# Mutating a minibinder against a bacterial diguanylate cyclase

The target is a bacterial diguanylate cyclase: MAEDNILEIFQGATKNLVNSVLDQVQDAVVWLNKDRKVVYWNKSAEHISGRDGAAMLGKACFEEPAMFVDFGGVNVCRDKCPVAMTLKDGAPRTLDVYLQHKAGFRMPTSLRIIPVLKDDGGIIGAVETFTSTAPKVTLPLGLAELEKMGLVETETGIPSKQYLEMTLNTRIMEFQKYALPFGLIYVDIDNYGKILEKHGRFNSAKIIRTVARTLHKNIRFFDIVGRWSTEEFLVVLLNIDDSRLDIVANKLRLLIAESYITTETGMLNATVSMGASIVLRYDTVESLIKRGEQLMMHSKWLGKNRVSMSFVQKEMA

The starting binder is: MKRYHEMTLEEKQLLSDLFDEQRERTAGMSLEEKIKEFAKAVKELGEKHQLAIIEYADKVEEEVNEQ

Predicted starting complex, target first:
């Protein structure tokens, strides 16, 4: 009964159905024709590589800048291209390579190359499948994808509270499983209640958007900022230690402190107070956020417009 | 009780103003005295408005005393 229903569903299956399935698999799938040019690029290939599929169509695997490089950074298709070899002999191949992400960093990657055959056995192309061999890192979704999923906060155009929660759950799991460190910065605009009372809703909203934009434009592409509440933001920073977290937090704070909006009566500025912490061994998402919140309150007690990473700071000897 | 995140803007501003007032009032005191006065004021505010800031005040006292 279920098998009959399955066969009826797939009767008359089209190219669109096959492509729909390939877009749902976790592994990147790329089809190359016999000239080694891209004819198909699934959604996972876009996510893993940071490269738009439409822009990749028609590009050859041997073109520069290289998509796959060896340990020395040399295009794997330069001399003994594994795709060309598979197109010639029909033998599948598996390699450990580095994917050059569109953002410029290299990811260790397992690459498999499989010939595409006609009914008569002739080779008409190859399929590349690849996955990151660094499974301890989940890269963030781009804003376009997040917007389609309803995970962008509309007033600021940055990730929503829901996406922050999803991200923190993922980072906690990666830390627990792989010991992959990350940091949190809890950000709150100083005296926002007074700003709203004195300068009104429109000017206060401009300040919110300016803070959000400043944070978002000054973090790395694999870091996340999102709106936690009205005047609160969280920044989640991958692969960071205490000293670098302090530097990044203070850089962001100073950029905000030097920013301003123009009002009808002049320029208006706001500062932020921050609590920053790396993840600790037994943290939950809730305990990490709570500690960041309390450190942020501590910054306000110490005079505002500052970063706290502990509740007591030692003086230098 | 309400954590800072759950507080209204008015409650957040009240806490912010308390921090400023306590910092000014205690400016001439020793660090130990500042922390005792701060913790007392924060705990009173937290009890009055049912805010979960008493735990923060306790944490500040504990970590300073461990210096």
């Amino acid at each position: 009964m279920a098998e009959d229903n399955i066969l009826e569903i797939f009767q008359g299956a089209t190219k669109n159905l096959v492509n729909s399935v390939l877009d749902q698999v976790q592994d990147a799938v790329v089809w190359l024709n016999k000239d080694r040019k891209v004819v198909y690029w699934n959604k996972s290939a876009e996510h893993i590589s940071g490269r738009d599929g439409a822009a990749m169509l028609g590009k050859a695997c041997f073109e520069e800048p290289a998509m796959f490089v060896d340990f020395g950074g040399v295009n794997v298709c330069r001399d003994k291209c594994p795709v060309a070899m598979t197109l010639k002999d029909g033998a599948p191949r598996t390699l450990d390579v580095y994917l050059q992400h569109k953002a410029g960093f290299r990811m260790p990657t397992s690459l498999r190359i499989i010939p595409v055959l006609k009914d008569d056995g002739g080779i008409i192309g190859a399929v590349e499948t690849f996955t990151s061999t660094a499974p301890k890192v989940t890269l963030p979704l781009g804003l376009a994808e997040l917007e389609k999923m309803g995970l962008v906060e509309t007033e600021t155009g940055i990730p929503s509270k829901q996406y922050l929660e999803m991200t923190l759950n993922t980072r906690i799991m990666e830390f627990q499983k792989y010991a992959l460190p990350f940091g949190l910065i809890y950000v709150d605009i100083d005296n926002y209640g007074k700003i709203l009372e004195k300068h009104g809703r429109f000017n206060s909203a401009k300040i919110i958007r300016t803070v959000a934009r400043t944070l978002h434009k000054n973090i790395r592409f694999f870091d996340i900022v999102g709106r936690w509440s009205t005047e609160e933001f969280l920044v989640v920073l991958l692969n960071i230690d205490d000293s670098r977290l302090d530097i990044v937090a203070n850089k962001l704070r100073l950029l905000i402190a030097e920013s301003y909006i123009t009002t009808e009566t002049g320029m208006l500025n706001a500062t932020v107070s921050m609590g920053a912490s790396i993840v600790l061994r037994y943290d939950t998402v809730e305990s990490l956020i709570k500690r960041g919140e309390q450190l942020m309150m501590h910054s306000k007690w110490l005079g505002k417009n500052r970063v706290s990473m502990s509740f007591v700071q030692k003086e230098m000897a | 009780m309400k954590r800072y995140h759950e507080m209204t803007l008015e409650e957040k501003q009240l806490l912010s103003d308390l921090f400023d007032e306590q910092r000014e009032r205690t400016a001439g005191m020793s660090l130990e005295e500042k922390i005792k006065e701060f913790a007392k004021a924060v705990k009173e505010l937290g009890e009055k408005h049912q805010l979960a800031i008493i735990e923060y005040a306790d944490k500040v006292e504990e970590e300073v005393n461990e210096q």

All structures and outcomes here are model predictions, and none has been tested experimentally.

Design 1. After Q13W/Q67S, the binder is predicted to bind more loosely than the starting design, which remains the running best. On the binder's first helix, Gln13 hydrogen-bonds to target Asn191 and the backbone of Gly193 and Lys194. Tryptophan lies against Gly193, Lys194 and Glu197 but makes none of those bonds, a plausible cost. At the binder's tail, Ser67 touches target Val312 as glutamine does.

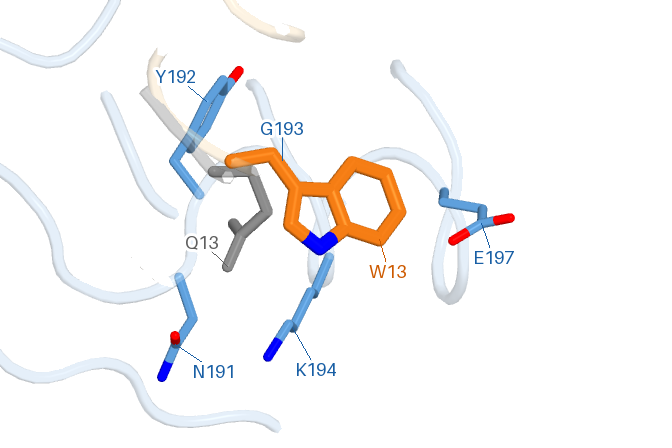
Q13W near target Asn191, Gly193, Lys194 and Glu197, with the old side chain gray, the new one orange and target residues blue. In every panel, a dashed line is a polar contact in that particular model; the text follows the consensus of the predictions, so the two can differ.

Design 2. The binder bearing Y4L/Y56H is predicted to stick far worse than the running best, and no reliable complex emerges. Tyr4, in the binder's opening loop, hydrogen-bonds to target Asp188 and nestles against Glu232, Glu293, Met296 and Met297. Tyr56, on the third helix, covers target Gln294, Met297 and Phe311 and hydrogen-bonds to His298. Smaller replacements probably cannot reproduce this mix of packing and bonding, though either mutation could be responsible.

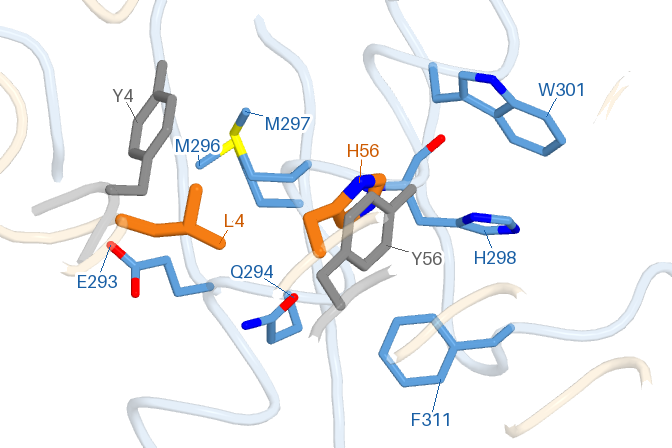
Y4L and Y56H with target Glu293, Met296, Met297, His298 and Phe311.

Design 3. F38H/I53T/V64F on the binder: predicted binding is up, and this becomes the running best. On the second helix, His38 keeps phenylalanine's contact with target Trp301 while offering a more polar ring. On the third, Thr53 gives up isoleucine's faint contact with target Met297, and Phe64 just reaches Val312, which valine does not. These modest shifts do not single out a cause.

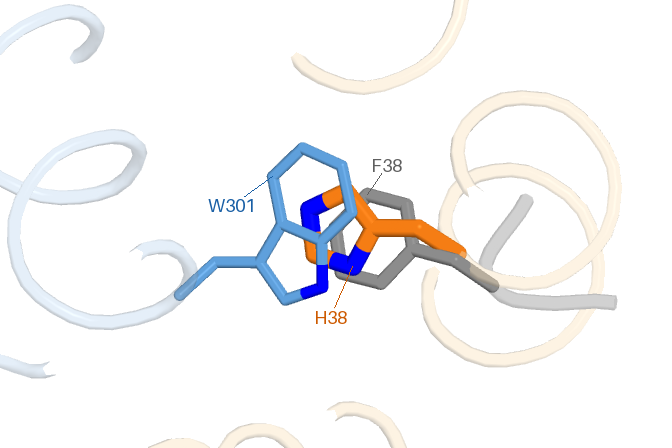
F38H beside target Trp301.

Design 4. Computationally, the binder carrying R3G/K12L/F19H compares very unfavorably with the running best and finds no dependable position on the target. The mutations remove Arg3's salt bridge to target Glu293, Lys12's salt bridges to Glu231 and Glu232, and the phenyl ring that Phe19 rests on Met297, Lys300 and Trp301. Losing positive charge opposite an acidic patch may matter, but so may making a greasy contact polar.

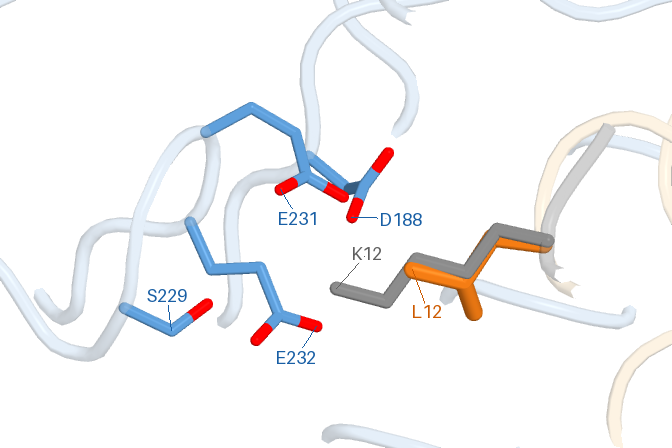
K12L laid onto the earlier design's pose, near target Asp188, Glu231 and Glu232.

Design 5. With Y4P/H38F/Y56L in place, the binder is predicted to underperform the running best by a wide margin. Pro4 touches only target Glu293 and Met297, losing the bond to Asp188. Leu56 keeps much of tyrosine's packing but no longer meets target His298, and Phe38 still lies on Trp301. As in design 2, replacing both tyrosines is the likeliest explanation.

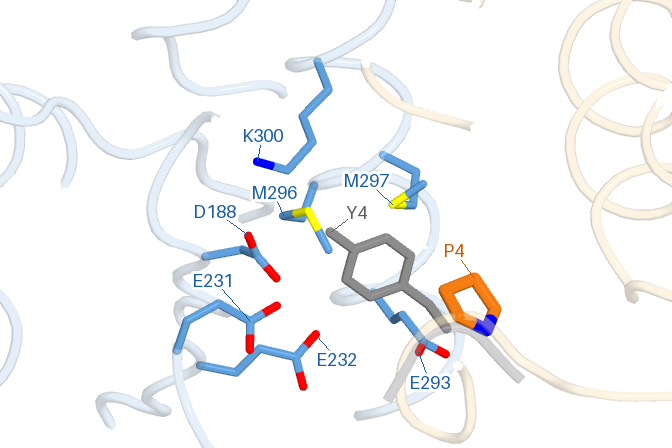
Y4P with target Asp188, Glu232, Glu293, Met296 and Met297.

Design 6. After Q13E/I35V, the binder is predicted to bind more tightly, and it takes over as the running best. Glu13 loses the hydrogen bond to target Asn191 but keeps one to the backbone of Lys194. Its negative charge may suit that lysine, although target Glu197 is also close. On the second helix, the shorter Val35 only grazes target Trp301 and Gln313. The contacts do not clearly account for the gain.

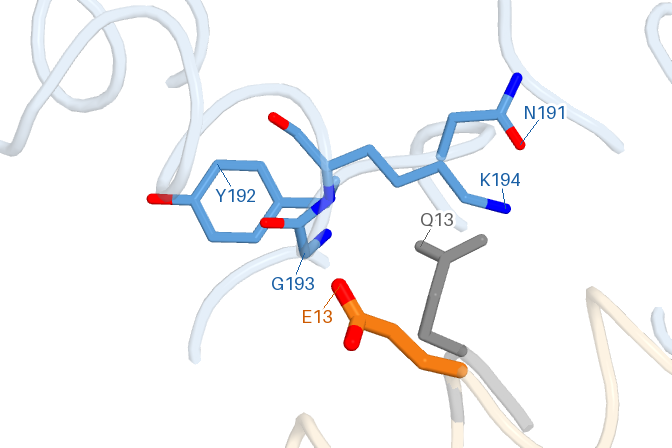
Q13E near target Asn191, Gly193 and Lys194.

Design 7. The binder bearing K43R/E66K is expected to stick better than the running best and replaces it. Neither position, on the second and third helices respectively, steadily touches the target before or after. Elsewhere, binder Leu15 settles against target Met297 and Tyr56 regains a hydrogen bond to His298, while some backbone bonds come and go. Any benefit is presumably indirect, perhaps through overall charge or helix positioning.

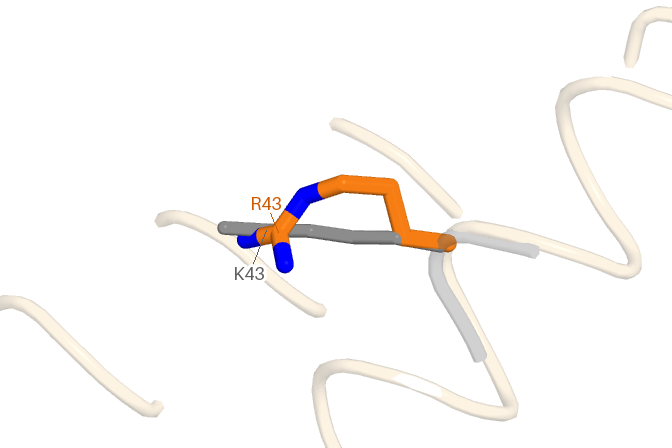
K43R, with no target residue close enough to be drawn.

Design 8. S16D/H38F on the binder: predicted binding is down against the running best. Ser16, on the first helix, hydrogen-bonds to target Lys304, whereas aspartate only brushes Asn191, Lys300 and Lys304. Opposite charges evidently do not guarantee a salt bridge. His38 by now hydrogen-bonds to target Trp301, which phenylalanine cannot do. Binder Tyr4 also loses its bond to Asp188, so several lost polar contacts may contribute.

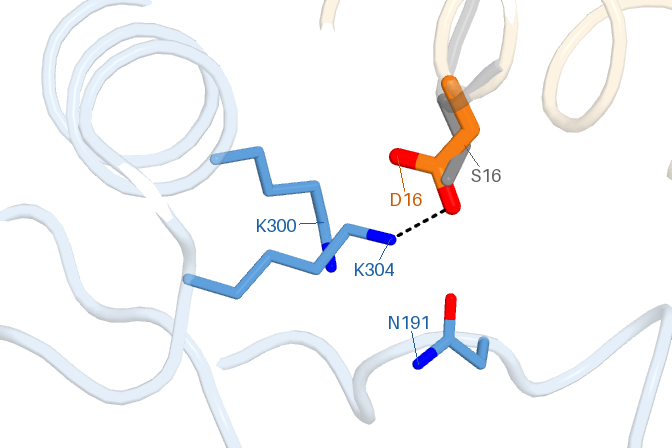
S16D among target Asn191, Lys300 and Lys304.

Design 9. In the model, the binder carrying Y4E/L31S/K34A compares very poorly with the running best. Glu4 puts a negative charge among target Asp188, Glu231, Glu232 and Glu293, and sheds much of tyrosine's packing. Binder Lys12 also loses its salt bridge to Glu232. Repulsion and the missing ring probably dominate, although on the second helix Ser31 and Ala34 also give up contacts with target Gln313 and Met316, respectively.

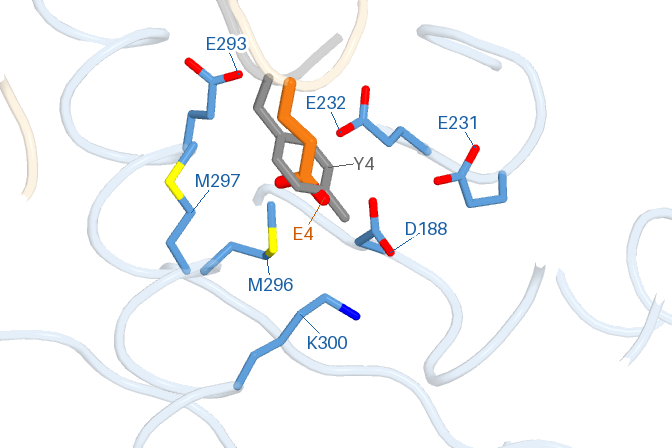
Y4E with target Asp188, Glu231, Glu232, Glu293 and Met296.

Design 10. With Q22L/E63V in place, the binder is predicted to outperform the running best, and both mutations are kept. Gln22, on the first helix, has no lasting target contact, but leucine packs against Trp301. On the third helix, Val63 meets target Phe311 as glutamate does, now without a charge. Binder Val60 and Phe64 gain packing on Phe311 and Val312, while second-helix contacts with Gln313 and Met316 fade. Better nonpolar cover of the aromatic rings is a reasonable explanation.

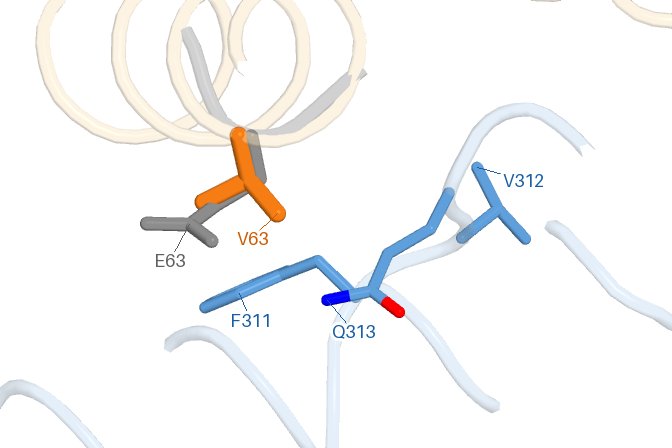
E63V near target Phe311, Val312 and Gln313.

Design 11. After E13Q/K34R, the binder is expected to bind about as before, so the running best stands. Glu13 at this stage forms a salt bridge with target Lys194. Glutamine trades it for hydrogen bonds to Asn191 and the Lys194 backbone, apparently an even exchange. Arg34, like lysine, only skims target Trp301.

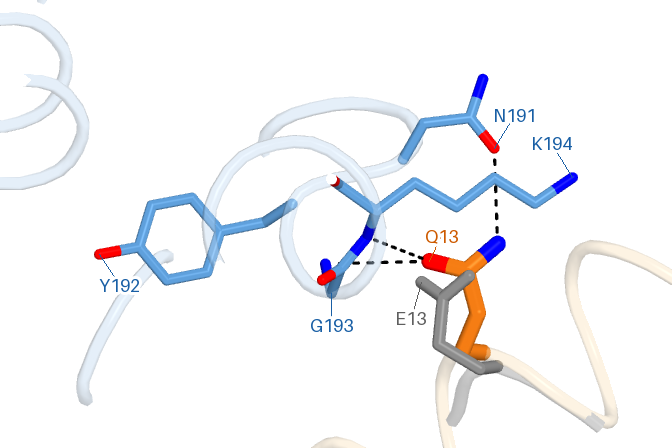
E13Q near target Asn191, Gly193 and Lys194.

Design 12. The binder bearing H5R/V35W is predicted to stick worse than the running best. In the opening loop, Arg5 keeps histidine's contact with target Trp228 but brings a positive charge near Lys161. Trp35 gains packing on target His298, Trp301 and Gln313, yet binder Val60 and Phe64 lose contacts with His298, Phe311 and Val312. The bulky ring may crowd out the third helix, and repulsion may add to the cost.

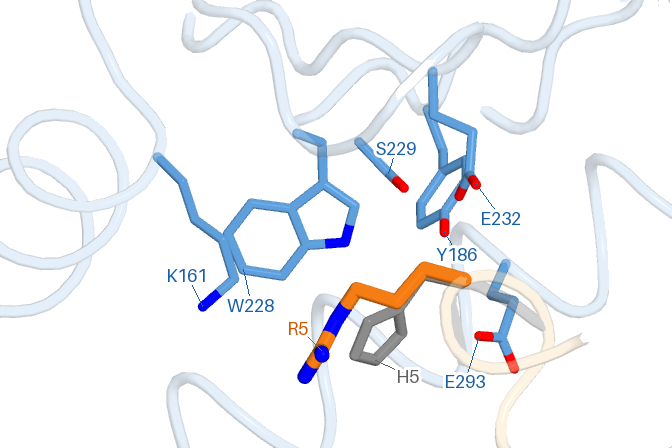
H5R near target Lys161, Trp228 and Glu232.

Design 13. R3K/E13M/F19M on the binder: predicted binding is flat against the running best, which stays. Lys3 loses arginine's salt bridge to target Glu293, and Met13 exchanges its polar bonds for packing on Gly193 and Glu197. Met19 covers target Met297, Lys300 and Trp301 just as phenylalanine does. This suggests that position 19 needs nonpolar bulk more than a ring, and that the lost salt bridges are dispensable here.

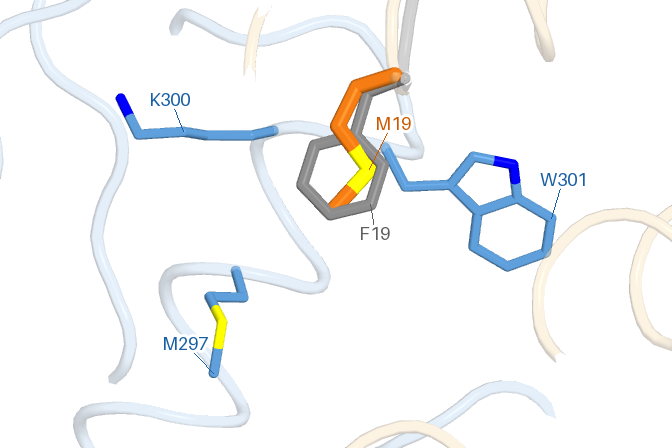
F19M against target Met297, Lys300 and Trp301.

Design 14. Computationally, the binder carrying K12N/D20R fares far worse than the running best, with no trustworthy bound arrangement. Asn12 is short and neutral, so it cannot replace lysine's salt bridges to target Glu231 and Glu232. Farther along the first helix, Asp20 pairs with target Lys304, which arginine would be expected to repel. Either mutation could undermine the interface.

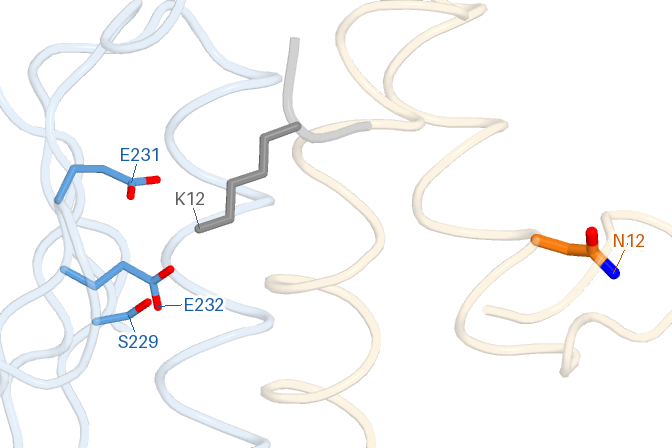
K12N laid onto the earlier design's pose, near target Ser229, Glu231 and Glu232.

Design 15. With L15K/D17Q in place, the binder is expected to underperform the running best. Both mutations lie on the first helix. Leu15 packs against target Met297, whereas lysine hardly reaches it and sits near the likewise positive Lys300. Gln17 loses aspartate's salt bridge to target Lys194. Binder Asp20 picks up that lysine, but Tyr4, Glu13 and Ser16 each lose a polar contact, so the compensation seems incomplete.

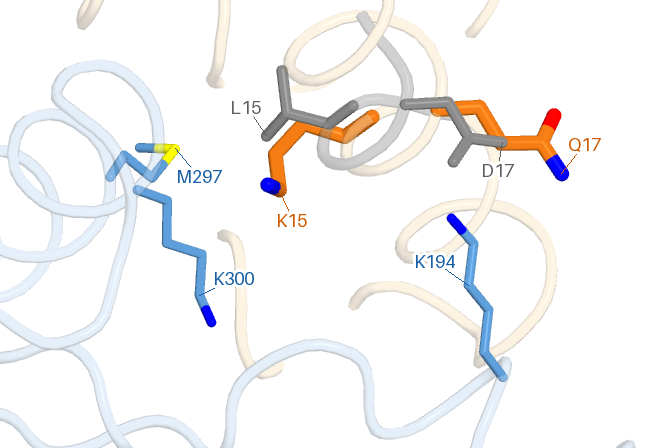
L15K and D17Q with target Lys194, Met297 and Lys300.

Design 16. After H5R/K12I/E13N, the binder is predicted to bind far more loosely than the running best, and the model cannot place it with confidence. Ile12 cannot pair with target Glu231 and Glu232, and Asn13 cannot form a salt bridge with Lys194. Arg5 still allows a complex in design 12, and position 13 accepts other neutral residues. Suspicion therefore falls on losing Lys12, although that mutation is never tested alone.

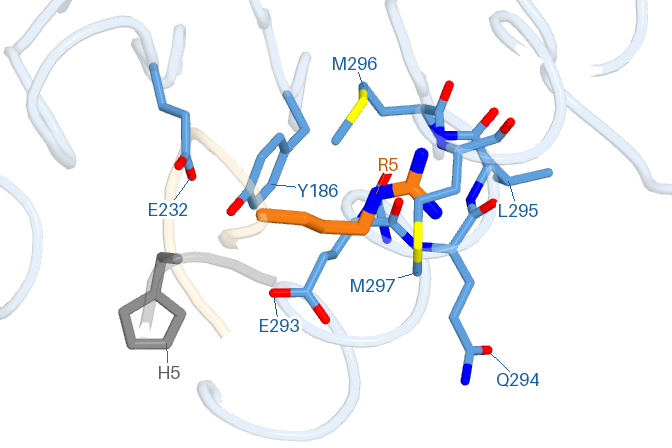
H5R laid onto the earlier design's pose, near target Tyr186, Glu232 and Glu293.

The best overall is design 10, which carries Q13E/Q22L/I35V/F38H/K43R/I53T/E63V/V64F/E66K. It is predicted to bind far better than the starting design, with a confidently modelled interface.

Its sequence is: MKRYHEMTLEEKELLSDLFDELRERTAGMSLEEKVKEHAKAVRELGEKHQLATIEYADKVEEVFNKQ

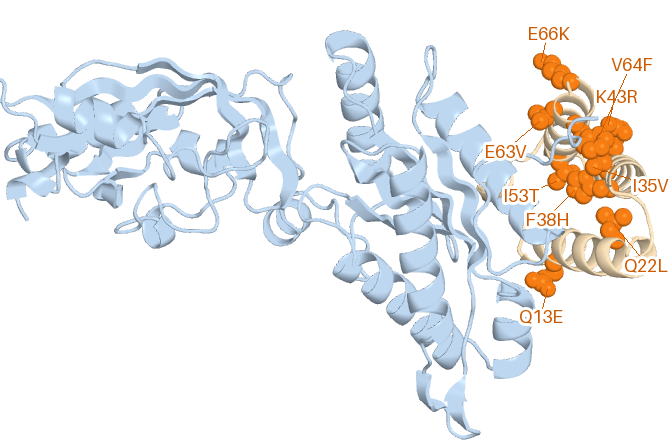
The final complex, with the target pale blue, the binder pale orange and side chains that differ from the start as orange spheres.

What does this target want from a binder? At its acidic patch, the predictions favor binder Tyr4, bonding to Asp188 and packing on Met296 and Met297, and a positive Lys12 facing Glu231 and Glu232. Every design that replaces either fares far worse, though always with other mutations present. Opposite target Lys194 and Lys304, they favor acidic Asp17 and Asp20, with a small, neutral Ser16. Position 13 is more forgiving, accepting glutamate, glutamine or methionine.

Across target Met297, Trp301, Phe311 and Val312, the predictions favor nonpolar side chains: binder Leu15, phenylalanine or methionine at 19, Leu22, Val60, Val63 and Phe64. They also favor rings that can both pack and hydrogen-bond, with Tyr56 at target His298 and His38 at Trp301. They suggest avoiding an acid at binder position 4, a neutral residue at 12, positive charge at 5, 15 or 20, and tryptophan at 13 or 35.